# Side-chain changes in a minibinder against a DUF2262 domain protein

The target is a DUF2262 domain-containing protein from Micromonosporaceae, or possibly one domain of it: MTVVTVEGLPPFEVIDAPQGIRCWGTDAPAVCWASERDVRVYVVREGGEPDFPEGIDLGLIRGVVQNLDGYVHAALAYLRAELLADPGFFGLGMDDAAAYGALELHDLPLAEPELTFRTGDEWDLRFAEGGMPICDPYGIIVTFDRDRPVRVEDLSEAEGA

The starting design is a 63-residue minibinder: SNPYASWTRKELKLEKYILAQAHIILKAELEENKGDEEASKEIRYRMGIVGERHAQVKELLAQ

Folding the sequences together gives this model.
Amino acid sequence: MTVVTVEGLPPFEVIDAPQGIRCWGTDAPAVCWASERDVRVYVVREGGEPDFPEGIDLGLIRGVVQNLDGYVHAALAYLRAELLADPGFFGLGMDDAAAYGALELHDLPLAEPELTFRTGDEWDLRFAEGGMPICDPYGIIVTFDRDRPVRVEDLSEAEGA
Amino acid sequence: SNPYASWTRKELKLEKYILAQAHIILKAELEENKGDEEASKEIRYRMGIVGERHAQVKELLAQ
Repeated sequence: MTVVTVEGLPPFEVIDAPQGIRCWGTDAPAVCWASERDVRVYVVREGGEPDFPEGIDLGLIRGVVQNLDGYVHAALAYLRAELLADPGFFGLGMDDAAAYGALELHDLPLAEPELTFRTGDEWDLRFAEGGMPICDPYGIIVTFDRDRPVRVEDLSEAEGA
Repeated sequence: SNPYASWTRKELKLEKYILAQAHIILKAELEENKGDEEASKEIRYRMGIVGERHAQVKELLAQ
């Protein structure tokens, strides 16, 4: 129902989210893995604020969507380096980490990229599907500071018991 | 039966995202409330519900 018009992107629709989160979403055409597809783009605002954030960097959002293939490549390279440095974080043994480390980036078992933006310079590239234990069941996030990947977020339930 | 059986793939993908966001929020709340056993128990209960719904959505998207 409520729609926010953003130049260079399809209109964002307000989404009811739990826990006082305001969320706006759109499907943006992009290219990744050398293929045209729609990519889900979210803007989030904590604290129940009703309006689309005025301080959001729309140029950043457009820039990421316009070069999604480059950001996916950067995220995959970052993840491969991280899994080789700390296989246990990913739920991997050393043999599995070596096997993943030997793959071409586009062959890593990660798929369904989604983008989440907030005010500020940090944003999330989430692979909603993945074949590593850390990806079960919510996928895995690479957080970027503008153009640079800076950390991996563990979304798994395994450690929450 | 799966309560999402009549949902479109677009609706399912959105719900999967929303449920993942709910999980992230609840996980942060759990950490903020460690040491408060009653609050932690309630938060873990809510996380369980989110996880069940997420699995139901994921099952349909895999078809």

The site spans several target strands and their neighboring loops. Binder helix 1 runs across it, meeting target Ile15, Pro18 and Ile21 as well as target Tyr138, Ile141 and Leu155. Helix 2 rests against the target loop that holds Pro137 and Tyr138.

All structures, and every gain, loss or lack of effect described here, come from computation and not from measurement. Each trial is compared with the parent sequence, meaning the best design up to that point, and its changes are carried forward only where stated. Residues belong to the binder unless they are marked as the target's.

## The strand surface and the target's Pro137–Tyr138 loop

Trial 1 changes glutamine 21 to serine in helix 1, where the glutamine grazes target Thr116. Predicted affinity decreases. The variant cannot be placed reliably on the target, perhaps because serine is too short to reach the polar groups on the strands.

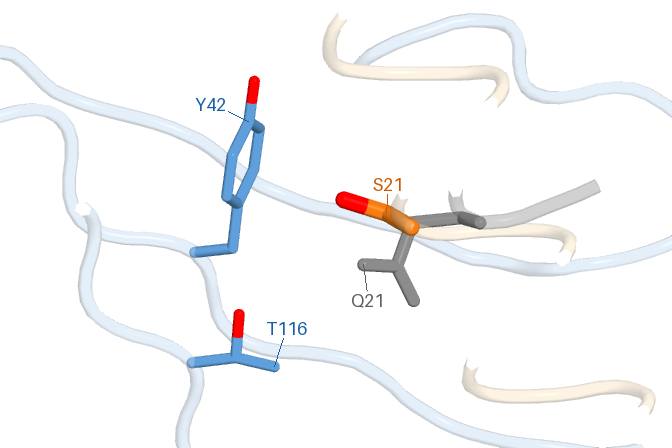
Glutamine 21 to serine near target Tyr42 and Thr116, with the old side chain gray, the new one orange and target residues blue. These views use one predicted model apiece and draw its polar contacts as dashes; the text counts only contacts that most of the models share.

Trial 2 changes histidine 54 to isoleucine in helix 2, replacing a ring that lies against target Pro137 and Tyr138. By the model, this variant is less likely to bind. No dependable bound arrangement emerges, and a branched aliphatic group may fit this loop less well than a flat ring.

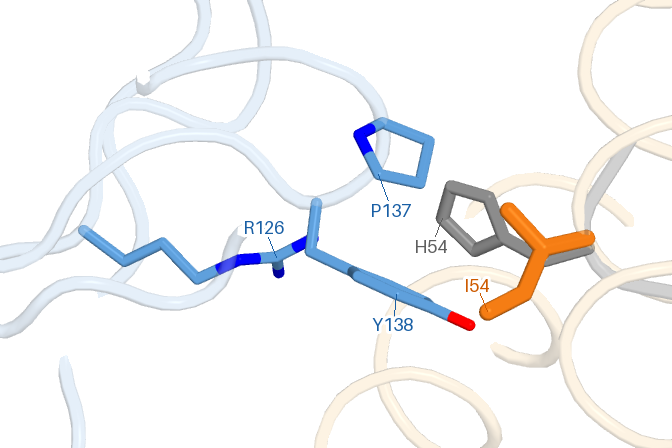
Histidine 54 to isoleucine, overlaid on the parent's pose, with target Arg126, Pro137 and Tyr138.

In trial 3, lysine 10 to arginine alters a helix 1 residue with no lasting target contact. Predicted affinity is about the same. Arg10 forms a salt bridge with target Glu13, and Ile18 and Lys27 add contacts, but Lys58 loses its bridge to target Asp136. These effects may cancel.

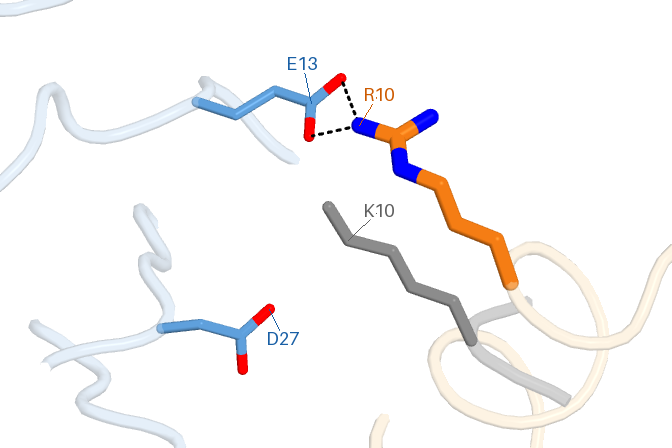
Lysine 10 to arginine, with target Glu13 and Asp27.

Trial 4 changes histidine 54 to tyrosine, again at the contact with target Pro137 and Tyr138. Predicted affinity increases, and Tyr54 enters the parent sequence. The tyrosine keeps the loop packing and adds a hydrogen bond to target Arg126, so it probably helps by combining a flat ring with a polar group of longer reach. Among other shifts, Lys27 gains a salt bridge to target Asp154 while Lys58 loses its bridge to target Asp136.

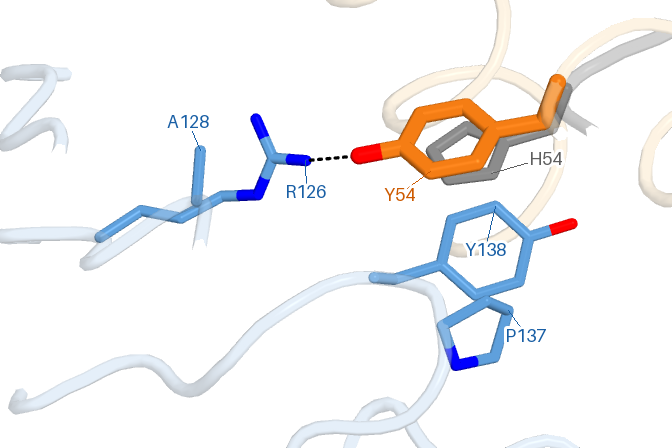
Histidine 54 to tyrosine, with target Arg126, Ala128, Pro137 and Tyr138.

## Around target Arg126 and the interface rim

Trial 5 changes alanine 20 to valine in helix 1, where the methyl group lightly meets target Arg126 and Tyr138. The calculation disfavors it. Valine makes the same faint contacts, and Lys16 loses its salt bridge to target Glu129. The added bulk may disturb how this helix sits.

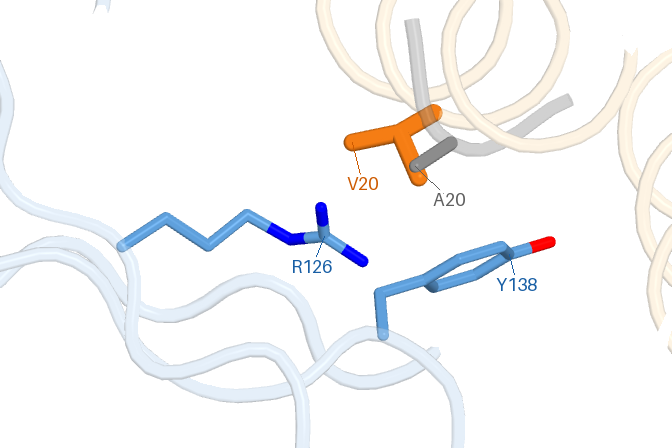
Alanine 20 to valine, with target Arg126 and Tyr138.

Trial 6 combines leucine 26 to methionine with tyrosine 54 to phenylalanine. Leu26, in helix 1, has no regular partner, whereas Tyr54 lies on the loop and hydrogen-bonds to target Arg126. Predicted affinity is lower. Met26 only brushes target Gln19, and Phe54 retains the packing without the hydrogen bond. The missing hydroxyl is a plausible cause, although the two changes are not separated.

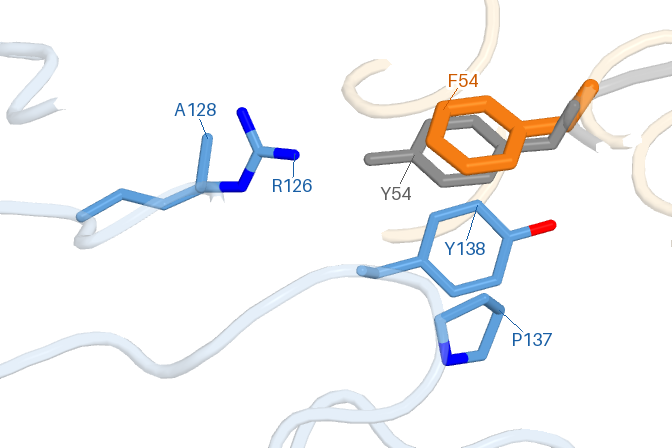
Tyrosine 54 to phenylalanine, with target Arg126, Ala128, Pro137 and Tyr138.

Trial 7 changes leucine 26 to isoleucine, at the same unengaged position. Predicted affinity is essentially unchanged. Isoleucine also finds no steady partner, which likely explains why its different shape matters little.

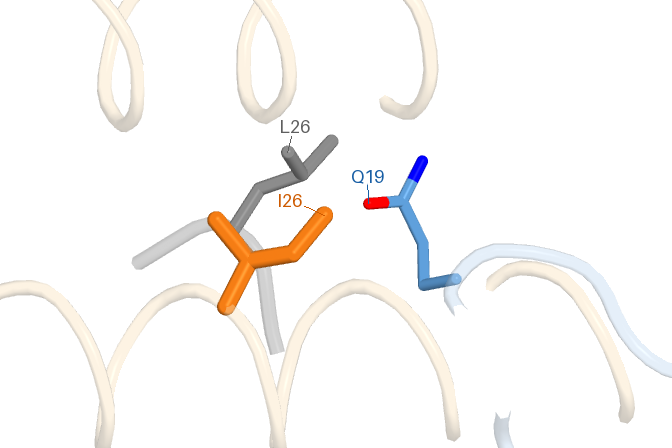
Leucine 26 to isoleucine, near target Gln19.

Trial 8 changes isoleucine 18 to methionine, arginine 44 to proline and tyrosine 54 to isoleucine. Ile18 in helix 1 lies against target Ile15 and Pro18, Arg44 in helix 2 pairs with target Glu159, and Tyr54 engages target Arg126 and the loop. Predicted affinity decreases sharply, and the model finds no trustworthy placement. Proline may disrupt helix 2 and isoleucine removes the tyrosine ring, but the share of each change is unknown.

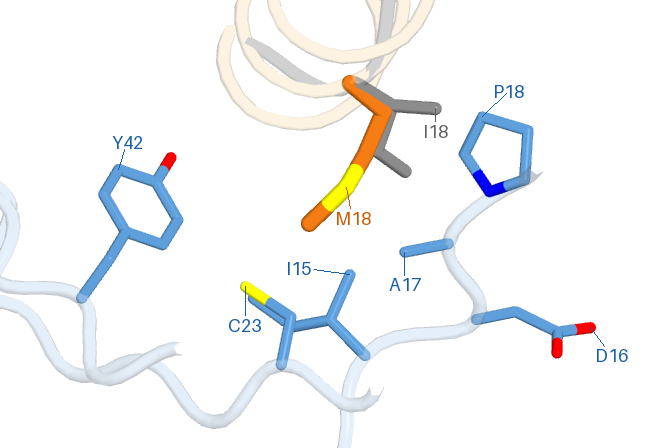
Isoleucine 18 to methionine, overlaid on the parent's pose, with target Ile15, Pro18, Cys23 and Tyr42.

Trial 9 pairs isoleucine 18 to lysine with isoleucine 24 to phenylalanine, both in helix 1. Ile18 contacts target Ile15 and Pro18, and Ile24 contacts target Leu155. The variant is much less likely to bind, by the model. Phe24 reaches target Arg126, Ile141 and Leu155, but Lys18 holds no contact and Tyr17 loses its hydrogen bond to target Thr116. A charge probably suits the nonpolar patch poorly, though the larger ring at 24 could also contribute.

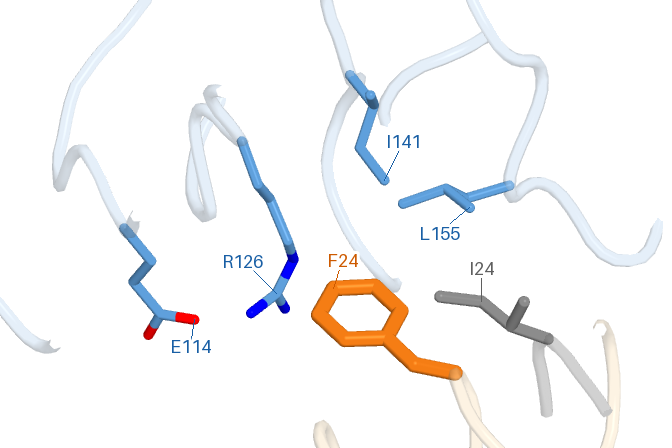
Isoleucine 24 to phenylalanine, with target Glu114, Arg126, Ile141 and Leu155.

## The strands near target Tyr42 and the flanking loops

Trial 10 changes lysine 13 to arginine and tyrosine 17 to tryptophan in helix 1. Lys13 has no persistent contact, while Tyr17 rests on target Cys23 and Tyr42 and hydrogen-bonds to target Thr116. The calculation favors the pair, and both join the parent sequence. Trp17 gives up the hydrogen bond but extends its packing to target Val44. Arg13 skims target Tyr42, and Leu30 now meets target Glu159. Wider nonpolar coverage may explain the gain, but neither change is tested alone.

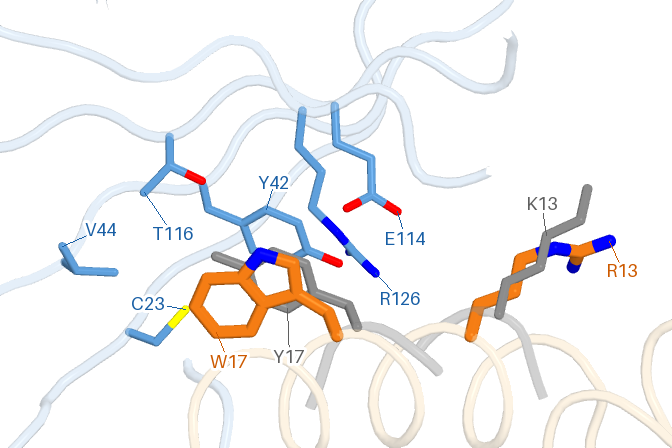
Tyrosine 17 to tryptophan and lysine 13 to arginine, with target Cys23, Tyr42, Val44 and Thr116.

Trial 11 changes lysine 16 to asparagine, valine 50 to leucine and tyrosine 54 to lysine. Lys16 in helix 1 pairs with target Glu129, Val50 in helix 2 grazes target Tyr138, and Tyr54 bonds to target Arg126. Predicted affinity is far lower. Each new residue makes a hydrogen bond, yet positions 16 and 58 lose their salt bridges to target Glu129, and Lys54 brings a positive charge close to target Arg126. Poorer charge matching probably outweighs the additions.

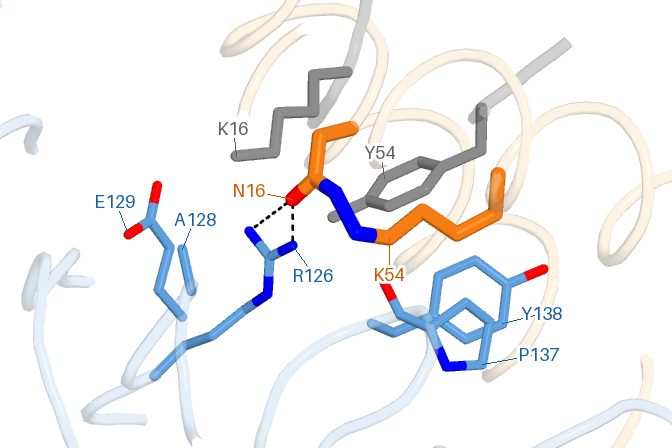
Tyrosine 54 to lysine and lysine 16 to asparagine, with target Arg126, Glu129, Pro137 and Tyr138.

Trial 12 combines histidine 23 to leucine with tyrosine 54 to glutamine. His23 in helix 1 lies against target Tyr138 and Glu157 and hydrogen-bonds to the target backbone at Leu155 and Ser156. Tyr54 meets target Arg126, Pro137 and Tyr138. The pair is strongly disfavored by the calculation, which yields no reliable complex. Leucine's side chain cannot make those hydrogen bonds, and removing both rings from target Tyr138 may compound the loss.

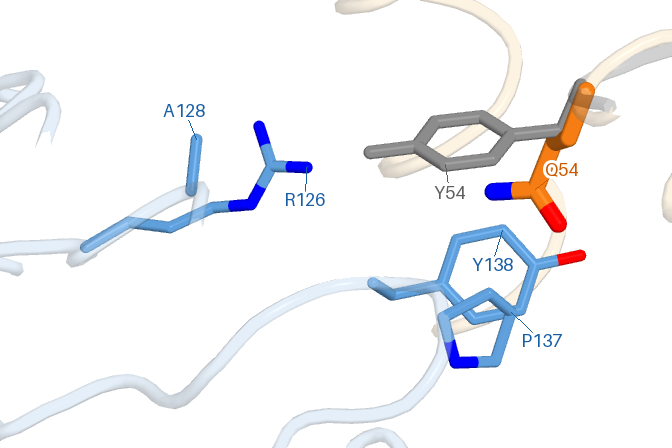
Tyrosine 54 to glutamine, overlaid on the parent's pose, with target Arg126, Pro137 and Tyr138.

Trial 13 changes alanine 20 to valine and lysine 58 to arginine. Ala20 lightly contacts target Arg126 and Tyr138, and Lys58 in helix 2 pairs with target Glu129. Predicted affinity decreases. Val20 presses more fully on the same partners and Arg58 preserves the salt bridge, so the contacts do not explain the result.

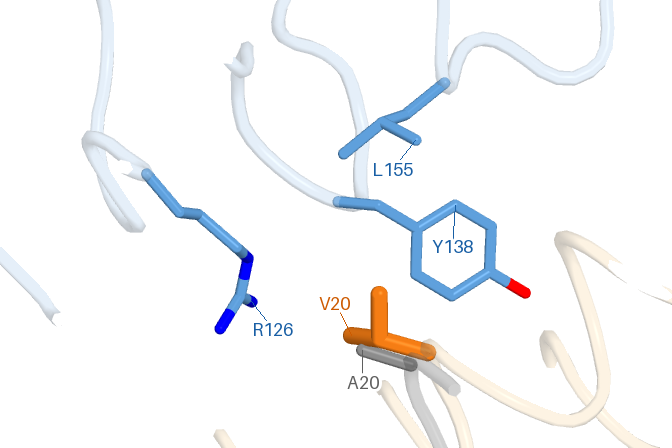
Alanine 20 to valine, with target Arg126, Tyr138 and Leu155.

Trial 14 applies alanine 20 to valine alone, beside target Arg126 and Tyr138. By the model, binding is less likely. Val20 sits against target Arg126, and this change could account for the result of trial 13. A β-branched residue favors helices less than alanine does and may fit awkwardly in this parent sequence.

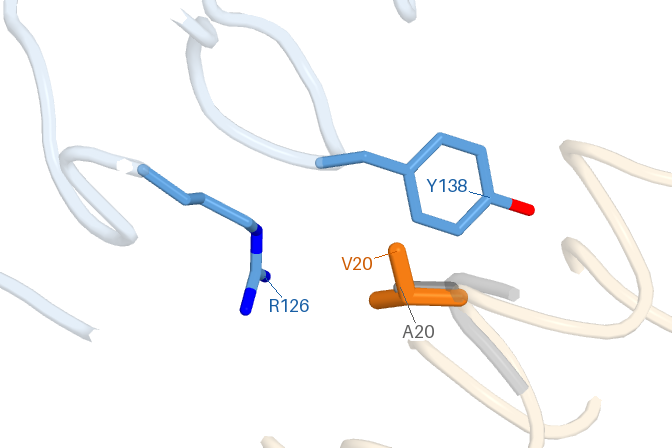
Alanine 20 to valine, beside target Arg126 and Tyr138.

## From target Ile15 across to target Asp154

Trial 15 changes leucine 14 to tyrosine, lysine 27 to histidine and arginine 44 to alanine. In helix 1, Leu14 touches target Ile15, while Lys27 pairs with target Asp154 and bonds to the nearby backbone. Arg44 pairs with target Glu159. Predicted affinity is lower. His27 keeps a backbone hydrogen bond and meets target Leu155 but makes no salt bridge, and Tyr14 and Ala44 lack stable contacts. The binder shifts, drawing Trp17 away from target Cys23 and Val44, possibly because the lost charge pairs help hold it in place.

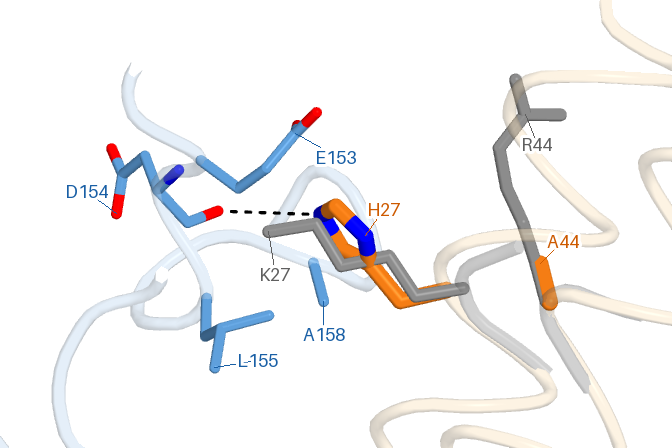
Lysine 27 to histidine and arginine 44 to alanine, with the parent overlaid on the new pose near target Glu153, Asp154, Leu155 and Ala158.

Trial 16 changes leucine 14 to phenylalanine, alanine 20 to arginine and alanine 22 to leucine, all in helix 1. Leu14 rests on target Ile15, Ala20 grazes target Arg126 and Tyr138, and Ala22 grazes target Pro18. Predicted affinity decreases greatly, and no bound position is well defined. Crowding, or repulsion between Arg20 and target Arg126, could be responsible.

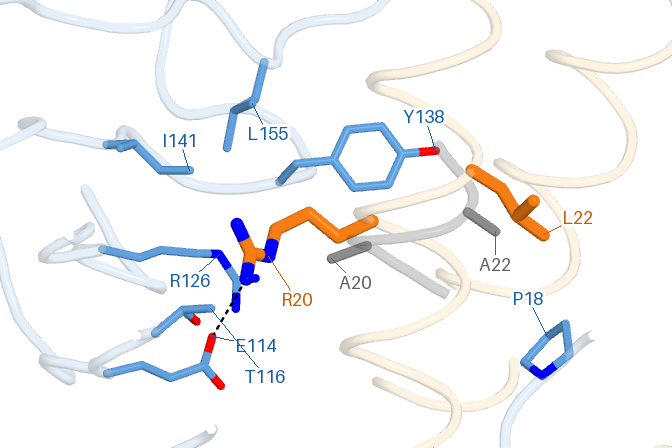
Alanine 20 to arginine and alanine 22 to leucine, with target Pro18, Glu114, Arg126 and Tyr138.

Trial 17 changes only tyrosine 54 to isoleucine, at the contact with target Arg126, Pro137 and Tyr138. The calculation strongly disfavors it. Ile54 still touches the loop but cannot hydrogen-bond to target Arg126, and Lys10 and Lys27 lose their salt bridges, despite some new contacts along helix 1. Nonpolar contact alone appears insufficient at position 54.

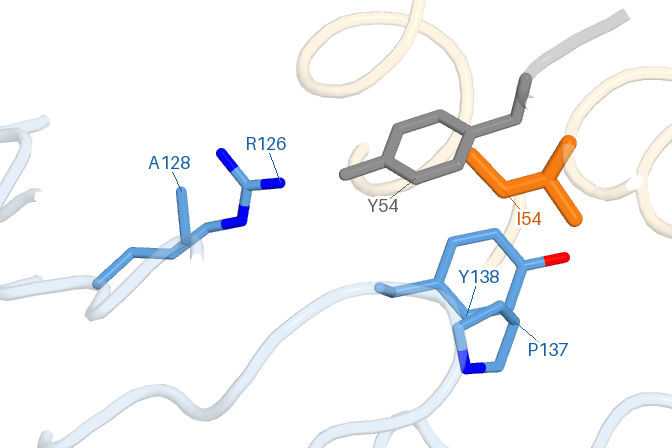
Tyrosine 54 to isoleucine, with target Arg126, Ala128, Pro137 and Tyr138.

Trial 18 changes leucine 14 to glutamate, tryptophan 17 to phenylalanine and alanine 20 to valine. Leu14 touches target Ile15, Trp17 covers target Cys23, Tyr42 and Val44, and Ala20 brushes target Arg126 and Tyr138. Predicted affinity is higher, and all three changes are kept. Phe17 covers the same residues and Val20 rests on target Arg126. Glu14 retains contact with target Ile15, although it lies near the like charge of target Glu13. His23 gains packing against target Leu155, while Lys16 loses its salt bridge. These contacts do not clearly explain the gain. The smaller ring at 17 might let the helix accommodate valine, but no variant isolates that effect.

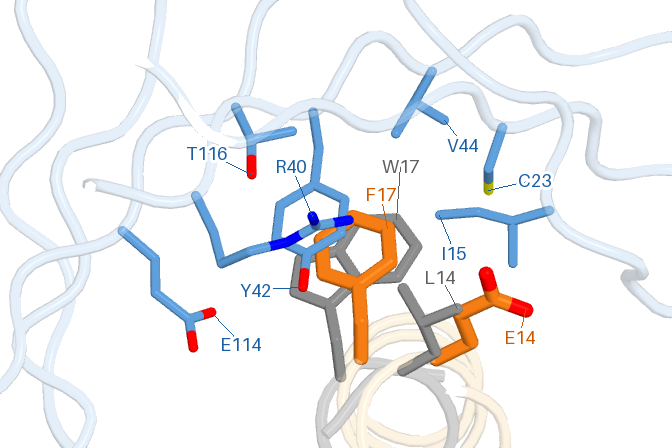
Tryptophan 17 to phenylalanine and leucine 14 to glutamate, with target Ile15, Cys23, Tyr42 and Val44.

## The interface as a whole

The best design overall comes from trial 18: SNPYASWTRKELREEKFILVQAHIILKAELEENKGDEEASKEIRYRMGIVGERYAQVKELLAQ

It differs from the start by Arg13, Glu14, Phe17, Val20 and Tyr54. Its predicted affinity is far higher than that of the start, and its interface is modelled with confidence.

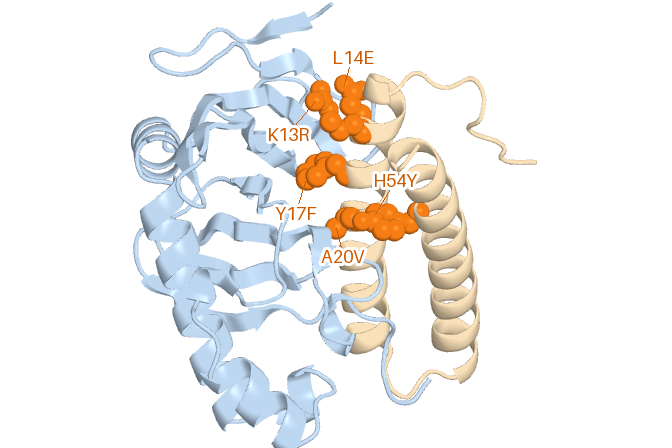
The final complex, with the target pale blue, the binder pale orange and side chains that differ from the start shown as orange spheres.

The predictions most clearly favor tyrosine at position 54, with a ring for target Pro137 and Tyr138 and a hydroxyl for target Arg126. They also favor an aromatic residue at 17 over target Cys23, Tyr42 and Val44, and glutamine over serine at 21, where the final design hydrogen-bonds to target Arg118. Combined changes give weaker support for isoleucines at 18 and 24 on the nonpolar patches, and for His23 and Lys27 along the target's Asp154–Ser156 loop. In the final model, positive side chains at 10, 13 and 58 complement target Glu13, Asp27 and Glu129, respectively.

The calculation disfavors isoleucine at 54, as well as combinations that put positive charge beside target Arg126, lysine at 18 or proline within helix 2. Position 20 depends on its setting: alanine is favored over valine as a single change, yet valine is accommodated alongside Glu14 and Phe17.